User: The target is the muconolactone isomerase domain-containing protein of Corynebacterium alimapuense.

Target sequence: MPGQLFEGQLMSTWLIRLSAQLPAEMDPEARADLIERTRLAVEGWPEVQLWRLVGGWSVVAVVNSEHPHELIVELPLYPWLTVNIEPLAAF

Starting antibody Fv, with heavy (HC) and light (LC) chains each numbered sequentially: VH: QVQLVQSGSELKKPGASVKVSCKASEYNFTDYGMNWVKQAPGQGFEWMGWIFTKIGIATYAQGFTGRFVFSLDTSVSTAYLQISSLKAEDTATYYCANWRLSAFKYWGQGTTVTVSS VL: DVVMTQTPPSLPVNPGEPASISCRSSQSLLSSEGDTYLHWYLQKPGQSPQLLIYKASNRASGVPDRFSGSGSGTDFTLKISWVEAEDVGVYFCSQSLRTPDTFGGGTKLEIK

Predicted complex (target, then binder):
């Protein structure tokens, strides 16, 4: 399943966990904007399955991508994210 | 009030380079990314990408991944757009912009780059 | 990319009359949280753009209440209940739901 050729490129399935650690002193409007735009960006990932964890800003995603890091580094919250990426295989 | 002040307009020949500056004031520079937007003469706007002002990592829109470089000097709250190997099609007004409420609320005054023989 | 289509491209109007500008998106601009990520800008002659309306219907600070935005899904309208000489310029819609942010082609408002 992971690494299967698709349209001339390799595709894998990834479990992505993201948690944001925003400074307490951050401007509240900037905090709100970054959170909002990051949510929109993650929701726009192709064929993504998403969950939000309760309390604070945390996201769990399952995505098919050849370059999962490229998705994450483009997120508005990236400078404040703790990132975990693990490959998935079918049971 | 947030202000974005850009460097002056420039007349260039094909093959030259240009570096546009955008100095920010009246907000915490590293709390917001800096966006660059192109407006060709008589045309609408193209988002070129943005740079994370906290860590200096740039994301470029498709079509702007080659000759275009975003950079920063955080000590003076300034973002830069550099365009190398200028072509006639690069003739445009370039804006730096900040987003608020998911829209671009603050814009620089624009820097017009004219590329002609 | 989300394609934004504006009509009309040019809108001549007499002072004191209403004006209406249409914007269509190639896909819905409604988020999972119920907000609509459609925005309107005015670029007055020789100036940078200014934000008029954000999230379809919210007026930006300092924008007169004769400007209003409406619509949902893929069809949006900017209305000016009466046009003044200072309203001359090019109006652009944009979307920020999906990267890259994209803009309509513009509507030039002119005084007859």
């Amino acid at each position: 399943m992971p690494g299967q050729l698709f349209e001339g490129q390799l595709m894998s399935t990834w479990l992505i966990r993201l948690s944001a650690q925003l400074p307490a002193e951050m401007d509240p409007e900037a905090r709100a904007d970054l959170i909002e735009r990051t949510r929109l960006a993650v929701e726009g990932w192709p064929e993504v399955q998403l969950w939000r964890l309760v309390g604070g800003w945390s996201v769990v995603a399952v995505v098919n991508s050849e370059h999962p890091h490229e998705l994450i580094v483009e997120l508005p919250l990236y400078p404040w994210l703790t990132v975990n990426i693990e490959p998935l295989a079918a049971f | 009030q947030v202000q974005l002040v850009q460097s002056g307009s420039e007349l260039k020949k094909p093959g030259a380079s240009v570096k546009v500056s955008c100095k920010a004031s009246e907000y915490n520079f590293t709390d917001y990314g800096m966006n660059w937007v192109k407006q060709a003469p008589g045309q609408g706007f193209e988002w070129m990408g943005w740079i994370f002002t906290k860590i200096g990592i740039a994301t470029y829109a498709q079509g702007f991944t080659g000759r275009f470089v975003f950079s920063l000097d955080t000590s003076v709250s300034t973002a830069y757009l550099q365009i190398s190997s200028l072509k006639a099609e690069d003739t445009a007004t370039y804006y730096c912009a900040n987003w608020r409420l998911s829209a671009f609320k603050y814009w620089g005054q624009g820097t017009t780059v004219t590329v002609s023989s | 990319d989300v394609v934004m289509t504006q009509t009309p491209p040019s809108l001549p109007v007499n002072p004191g009359e209403p004006a209406s500008i249409s914007c269509r998106s190639s896909q819905s601009l409604l988020s999972s949280e119920g907000d609509t990520y459609l925005h309107w800008y005015l670029q007055k002659p020789g100036q940078s753009p200014q934000l008029l309306i954000y999230k379809a219907s919210n007026r930006a600070s300092g924008v007169p209440d004769r400007f209003s935005g409406s619509g949902s899904g893929t069809d949006f309208t900017l209305k000016i209940s009466w046009v003044e000489a200072e309203d001359v310029g090019v109006y652009f819609c944009s979307q920020s739901l999906r990267t890259p942010d994209t803009f309509g082609g513009g509507t030039k408002l002119e005084i007859k």

Every structure and effect on binding here is a computational prediction, not a measurement.

Is the target predicted to be bound less tightly after replacing HC arginine 100 to isoleucine, HC serine 102 to phenylalanine, LC serine 31 to arginine and LC arginine 98 to threonine?

Advisor: Yes, far less tightly, so the starting design stays. Originally, HC Arg100 rests against target Glu29, HC Ser102 hydrogen-bonds to target Glu36 and Arg37, and LC Ser31 grazes target Leu40, whose backbone bonds to LC Arg98. The candidate cannot be placed reliably, and no single replacement can be blamed.

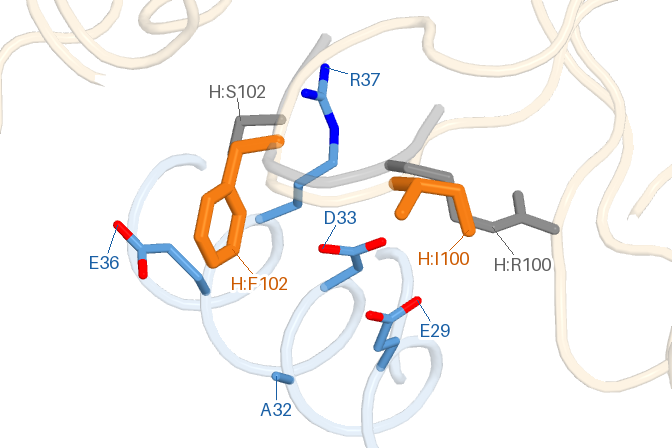
HC serine 102 to phenylalanine and arginine 100 to isoleucine near target Glu29, Glu36 and Arg37, with old side chains gray, new ones orange and target residues blue. Throughout, dashed lines are the polar contacts of just the one model drawn; only those that persist from model to model count as bonds in the text.

User: What happens to predicted affinity with HC lysine 54 to glycine, HC tryptophan 99 to leucine, HC lysine 105 to asparagine and LC aspartate 101 to proline?

Advisor: It falls sharply, and the candidate is dropped. HC Lys54 originally packs against target Pro79 and Trp80, and HC Trp99 against target Arg37 and Pro76. LC Asp101 salt-bridges that arginine, while HC Lys105 has no lasting contact. Losing bulk and charge together may be too much, but no dependable pose emerges to check.

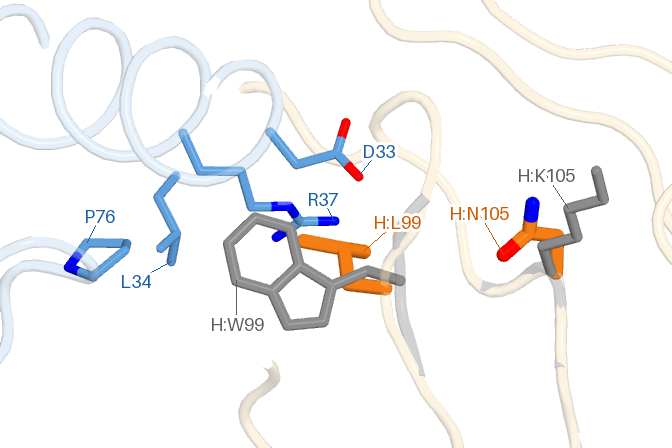
HC tryptophan 99 to leucine and lysine 105 to asparagine, overlaid on the earlier pose near target Arg37 and Pro76.

User: What happens to modelled binding in the HC phenylalanine 52 to leucine variant?

Advisor: It likely goes up, making this the best design so far. In CDR-H2, phenylalanine contacts target Val73, Leu75, Pro76, Tyr78 and Pro79. Leucine keeps only the prolines, while HC Ile57 now reaches target Tyr78. The smaller side chain may let the loops settle together more comfortably.

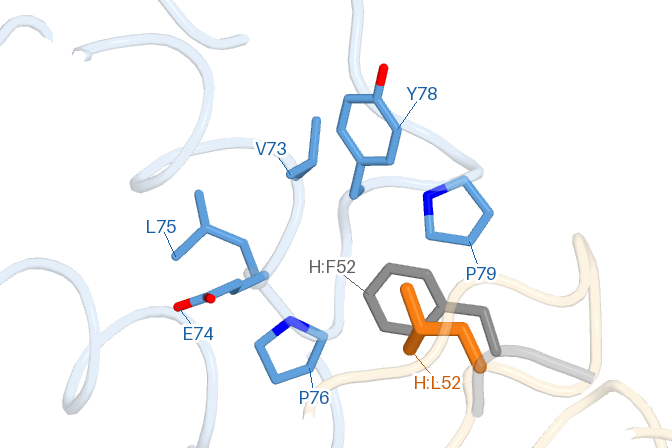
HC phenylalanine 52 to leucine beside target Pro76, Tyr78 and Pro79.

User: Does HC aspartate 31 to tyrosine retain, exceed or fall short of the predicted binding of the best design so far?

Advisor: It exceeds it and is carried forward. This CDR-H1 position gives up a hydrogen bond to the target's Asp27 backbone, keeps Ala30 and gains Met26, though HC Trp99 leaves target Pro76. A neutral ring plausibly suits this greasy patch, bordered by acids, better than a negative charge.

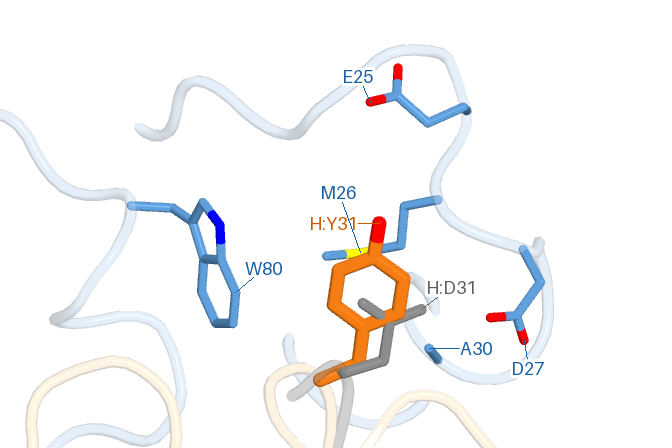
HC aspartate 31 to tyrosine near target Met26, Asp27 and Ala30.

User: How would HC glycine 33 to proline, HC isoleucine 57 to lysine, HC tryptophan 99 to tyrosine and LC serine 96 to threonine change the interaction?

Advisor: They are predicted to strengthen it, and all are kept. HC Pro33 packs on target Leu34, where glycine had no stable contact. HC Lys57 meets target Val73 instead of Tyr78, and HC Tyr99 stays against target Arg37. LC Thr96 turns a faint touch into a backbone hydrogen bond with that arginine, while HC Ser102 trades its own backbone bond there for packing. HC Tyr31 also reaches target Trp80. The credit belongs to the group.

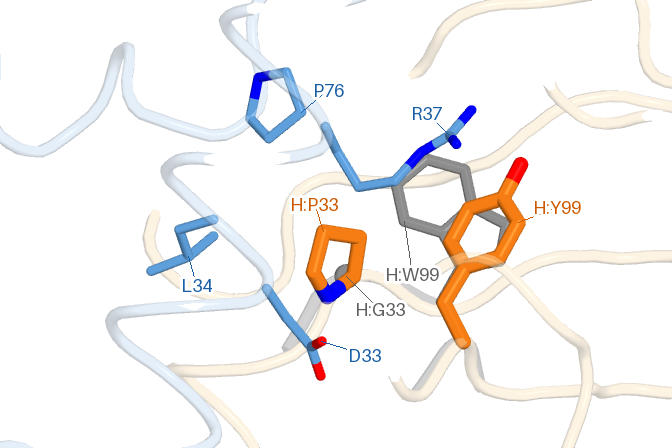
HC tryptophan 99 to tyrosine and glycine 33 to proline near target Leu34 and Arg37.

User: Is the target expected to be bound less tightly after HC serine 102 to histidine?

Advisor: Yes, less tightly, so serine stays. In the best design so far, this CDR-H3 serine hydrogen-bonds to target Glu36 and Arg37. Histidine merely leans on the glutamate, and LC Thr96 loses its bond to the arginine, though HC Trp50 gains contact there. The ring may be too bulky against this helix.

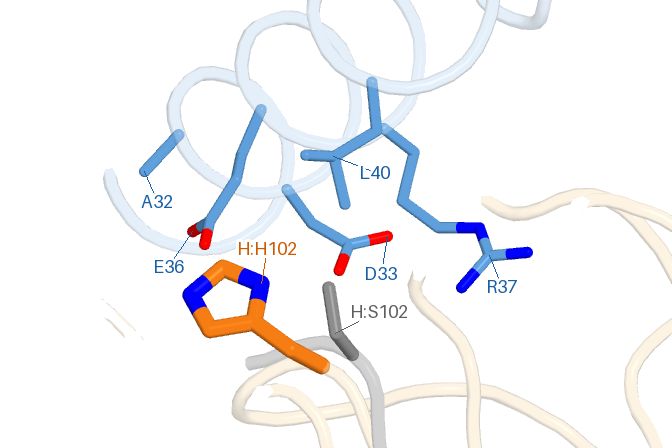
HC serine 102 to histidine beside target Glu36 and Arg37.

User: What happens to computed affinity when HC isoleucine 55 to valine is introduced?

Advisor: It holds about steady, and isoleucine remains. The shorter valine keeps target Pro79 but loses Tyr78, suggesting that this CDR-H2 contact with the tyrosine contributes little.

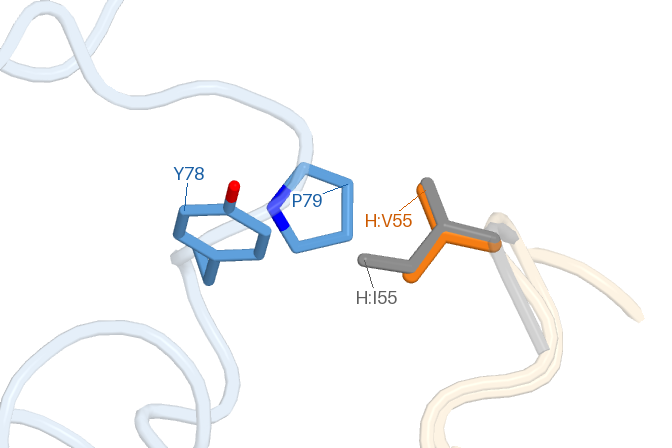
HC isoleucine 55 to valine beside target Tyr78 and Pro79.

User: What happens to predicted binding with HC leucine 52 to histidine?

Advisor: It likely stays put, so leucine is kept. Leucine by now touches only target Pro79. Histidine adds target Trp80 and Pro76, hydrogen-bonding to the latter's backbone. However, HC Lys57 leaves target Val73 and LC Arg98 loses its bond to target Leu40, so gains and losses may cancel.

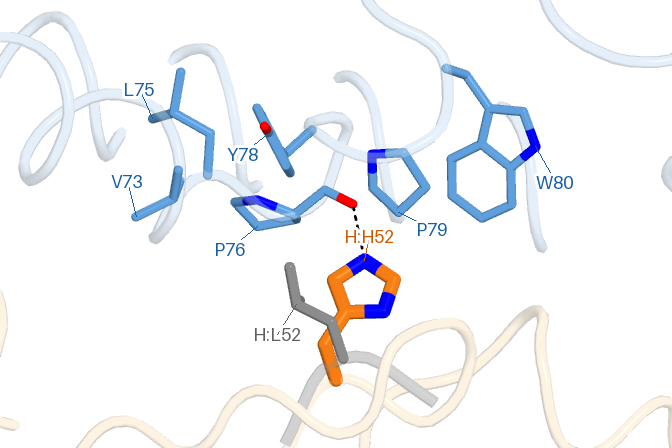
HC leucine 52 to histidine near target Pro76, Pro79 and Trp80.

User: How does predicted binding compare after HC tyrosine 31 to tryptophan, HC leucine 101 to isoleucine, LC tyrosine 37 to phenylalanine and LC arginine 98 to phenylalanine?

Advisor: It falls far short, and none is kept. HC Trp31 gains target Glu25 and Asp27 but loses Trp80, while HC Ile101 preserves the backbone bond to target Asp33. LC Phe37 lacks the hydroxyl that bonded target Glu36, and LC Phe98 abandons target Leu40 and Gly44. HC Ser102 also releases target Arg37, which HC Tyr99 now bonds. The lost polar contacts may matter, but their effects cannot be separated.

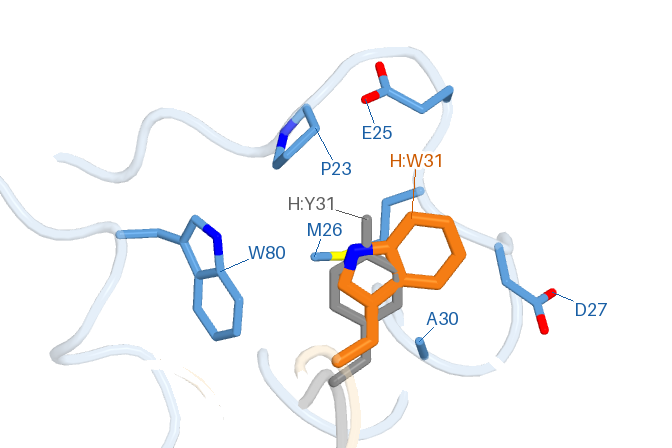
HC tyrosine 31 to tryptophan near target Glu25, Met26, Asp27 and Trp80.

User: How would HC tyrosine 31 to valine change the modelled interaction?

Advisor: It would weaken it, so tyrosine stays. Tyrosine spans target Met26, Ala30 and Trp80, whereas valine only brushes Ala30, Leu34 and Trp80. HC Arg100 also loses the salt bridge it has formed with target Glu29, and HC Ser102 its bond to target Arg37. Being hydrophobic seems insufficient here without reach.

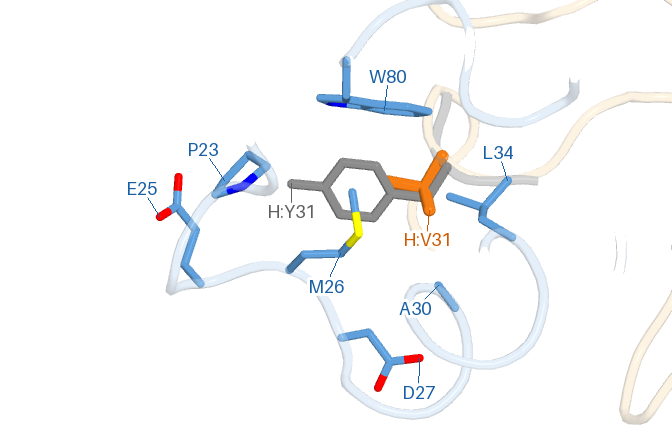
HC tyrosine 31 to valine near target Met26, Ala30 and Trp80.

User: Is the target predicted to be bound less tightly after HC tyrosine 31 to proline, leucine 52 to isoleucine, lysine 54 to leucine and serine 102 to alanine?

Advisor: Yes, much less tightly, and the candidate is set aside. HC Ile52 and Leu54 preserve their predecessors' packing, but HC Pro31 keeps only target Ala30. HC Ala102 has no hydroxyl for target Glu36 and Arg37, and LC Arg98 loses its bond to target Leu40. These losses are plausible causes, though none is isolated.

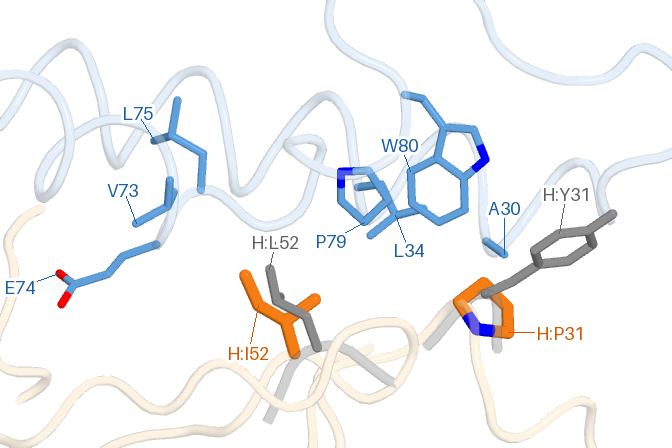
HC tyrosine 31 to proline and leucine 52 to isoleucine near target Ala30, Pro79 and Trp80.

User: What happens to expected affinity with HC tyrosine 31 to tryptophan, HC arginine 100 to lysine, HC serine 102 to histidine and LC serine 32 to histidine?

Advisor: It falls, so none carries forward. HC Trp31 shifts from target Ala30 and Trp80 toward Glu25 and Asp27, while HC Lys100 maintains the salt bridge to target Glu29. HC His102 bonds target Asp33 and Glu36, but both it and LC Thr96 lose target Arg37. LC His32 packs on target Glu43 where serine hydrogen-bonded. HC His102 is unfavorable alone and may contribute here.

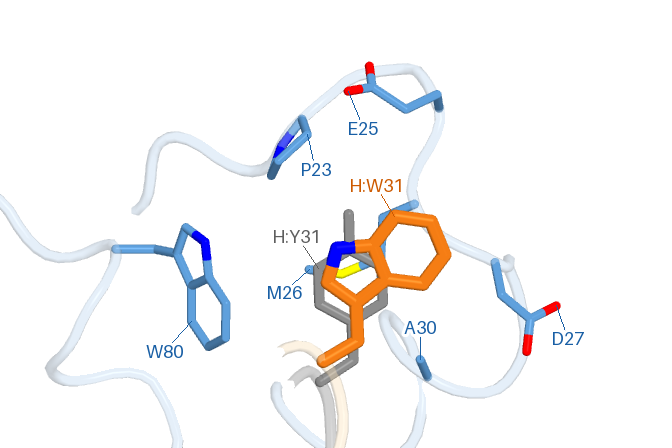
HC tyrosine 31 to tryptophan near target Glu25, Asp27, Ala30 and Trp80.

User: What happens to modelled binding in the HC serine 102 to threonine variant?

Advisor: It likely stays about level, and serine remains. Threonine packs on target Glu36 without serine's hydrogen bonds, and LC Thr96 loses its bond to target Arg37. Histidine alone suffers the same losses yet fares worse, so these contacts don't explain the difference. Size may matter more.

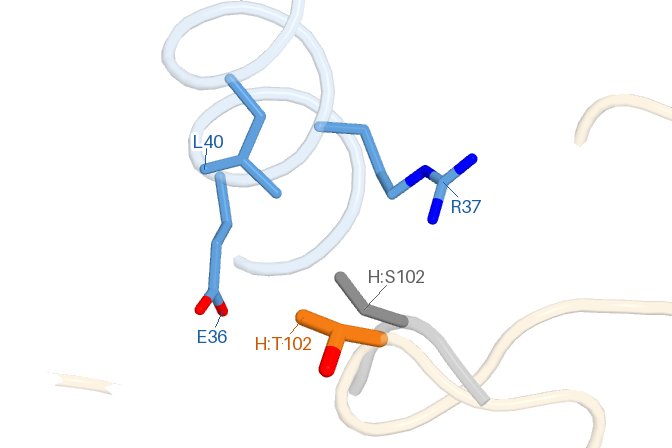
HC serine 102 to threonine beside target Glu36 and Arg37.

User: Does LC serine 31 to lysine retain, exceed or fall short of the best design so far in predicted binding?

Advisor: It falls short and is dropped. This CDR-L1 serine only skims target Leu40. Lysine packs there and salt-bridges target Glu43, but also approaches the positive Arg39. HC Tyr99 replaces HC Ser102 in bonding target Arg37. Charge repulsion may outweigh the new bridge.

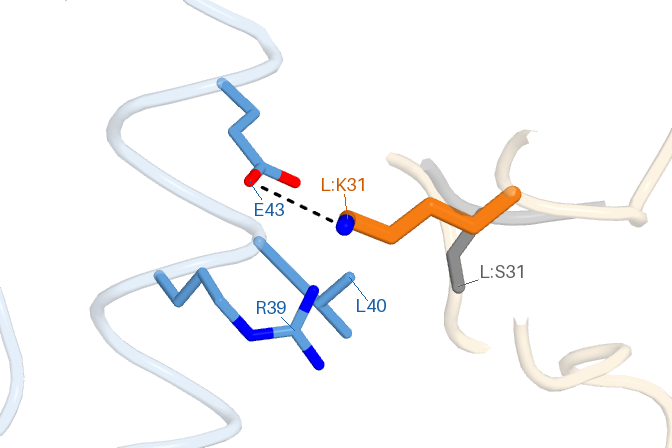
LC serine 31 to lysine near target Arg39, Leu40 and Glu43.

User: How would HC tyrosine 32 to glycine change the predicted interaction?

Advisor: It would weaken it, so tyrosine stays. Tyrosine hydrogen-bonds to target Asp27 and the backbone of Ala30, also packing on that alanine, while glycine scarcely reaches target Leu34. HC Tyr31 loses target Ala30 and Trp80, and HC Arg100 its salt bridge, despite new CDR-H3 hydrogen bonds elsewhere. The ring probably braces its neighbors too.

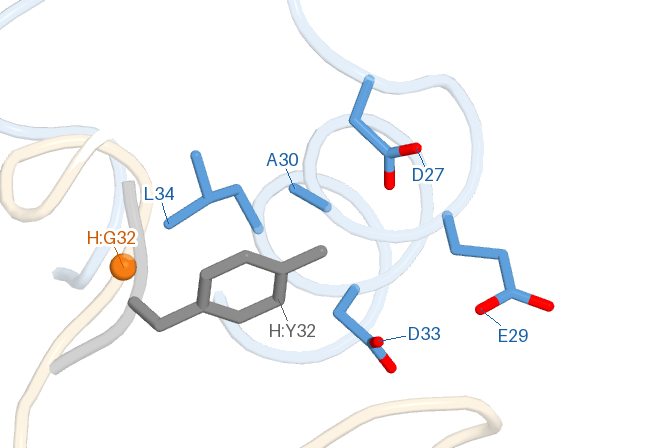
HC tyrosine 32 to glycine near target Asp27, Ala30 and Leu34.

User: Which design is best overall, and what does this target want?

Advisor: The best combines HC Tyr31, Pro33, Leu52, Lys57 and Tyr99 with LC Thr96. It has a confidently modelled interface and is predicted to bind far better than the start.

Final sequence: VH: QVQLVQSGSELKKPGASVKVSCKASEYNFTYYPMNWVKQAPGQGFEWMGWILTKIGKATYAQGFTGRFVFSLDTSVSTAYLQISSLKAEDTATYYCANYRLSAFKYWGQGTTVTVSS VL: DVVMTQTPPSLPVNPGEPASISCRSSQSLLSSEGDTYLHWYLQKPGQSPQLLIYKASNRASGVPDRFSGSGSGTDFTLKISWVEAEDVGVYFCSQTLRTPDTFGGGTKLEIK

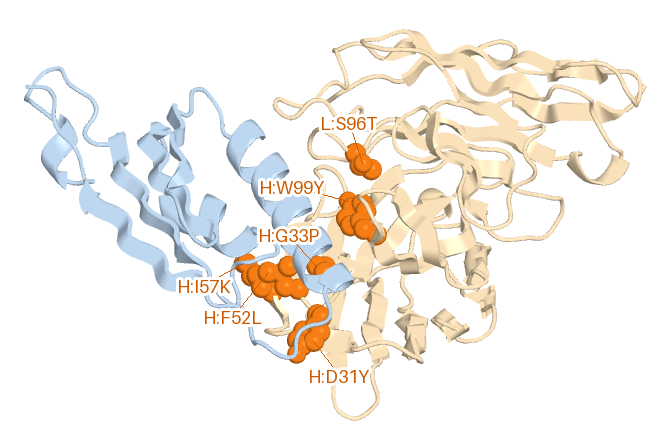
The whole final complex, with the target pale blue, the binder pale orange and changed side chains as orange spheres.

The predictions favor tyrosines at HC 31 and 32, covering target Met26, Asp27, Ala30 and Trp80. Against the target's Pro76 to Trp80 loop, they favor leucine or histidine over phenylalanine at HC 52, and accept isoleucine or valine at HC 55.

Along the target's charged helix, they favor a small serine or threonine at HC 102. The best design also pairs HC Arg100 with target Glu29, HC Tyr99 and LC Thr96 with target Arg37, LC Tyr37 and Lys55 with target Glu36, and LC Arg98 with target Leu40, though none is tested alone.

The predictions argue against valine or aspartate at HC 31, glycine at HC 32, histidine at HC 102, lysine at LC 31 beside target Arg39, and removing several polar contacts at once.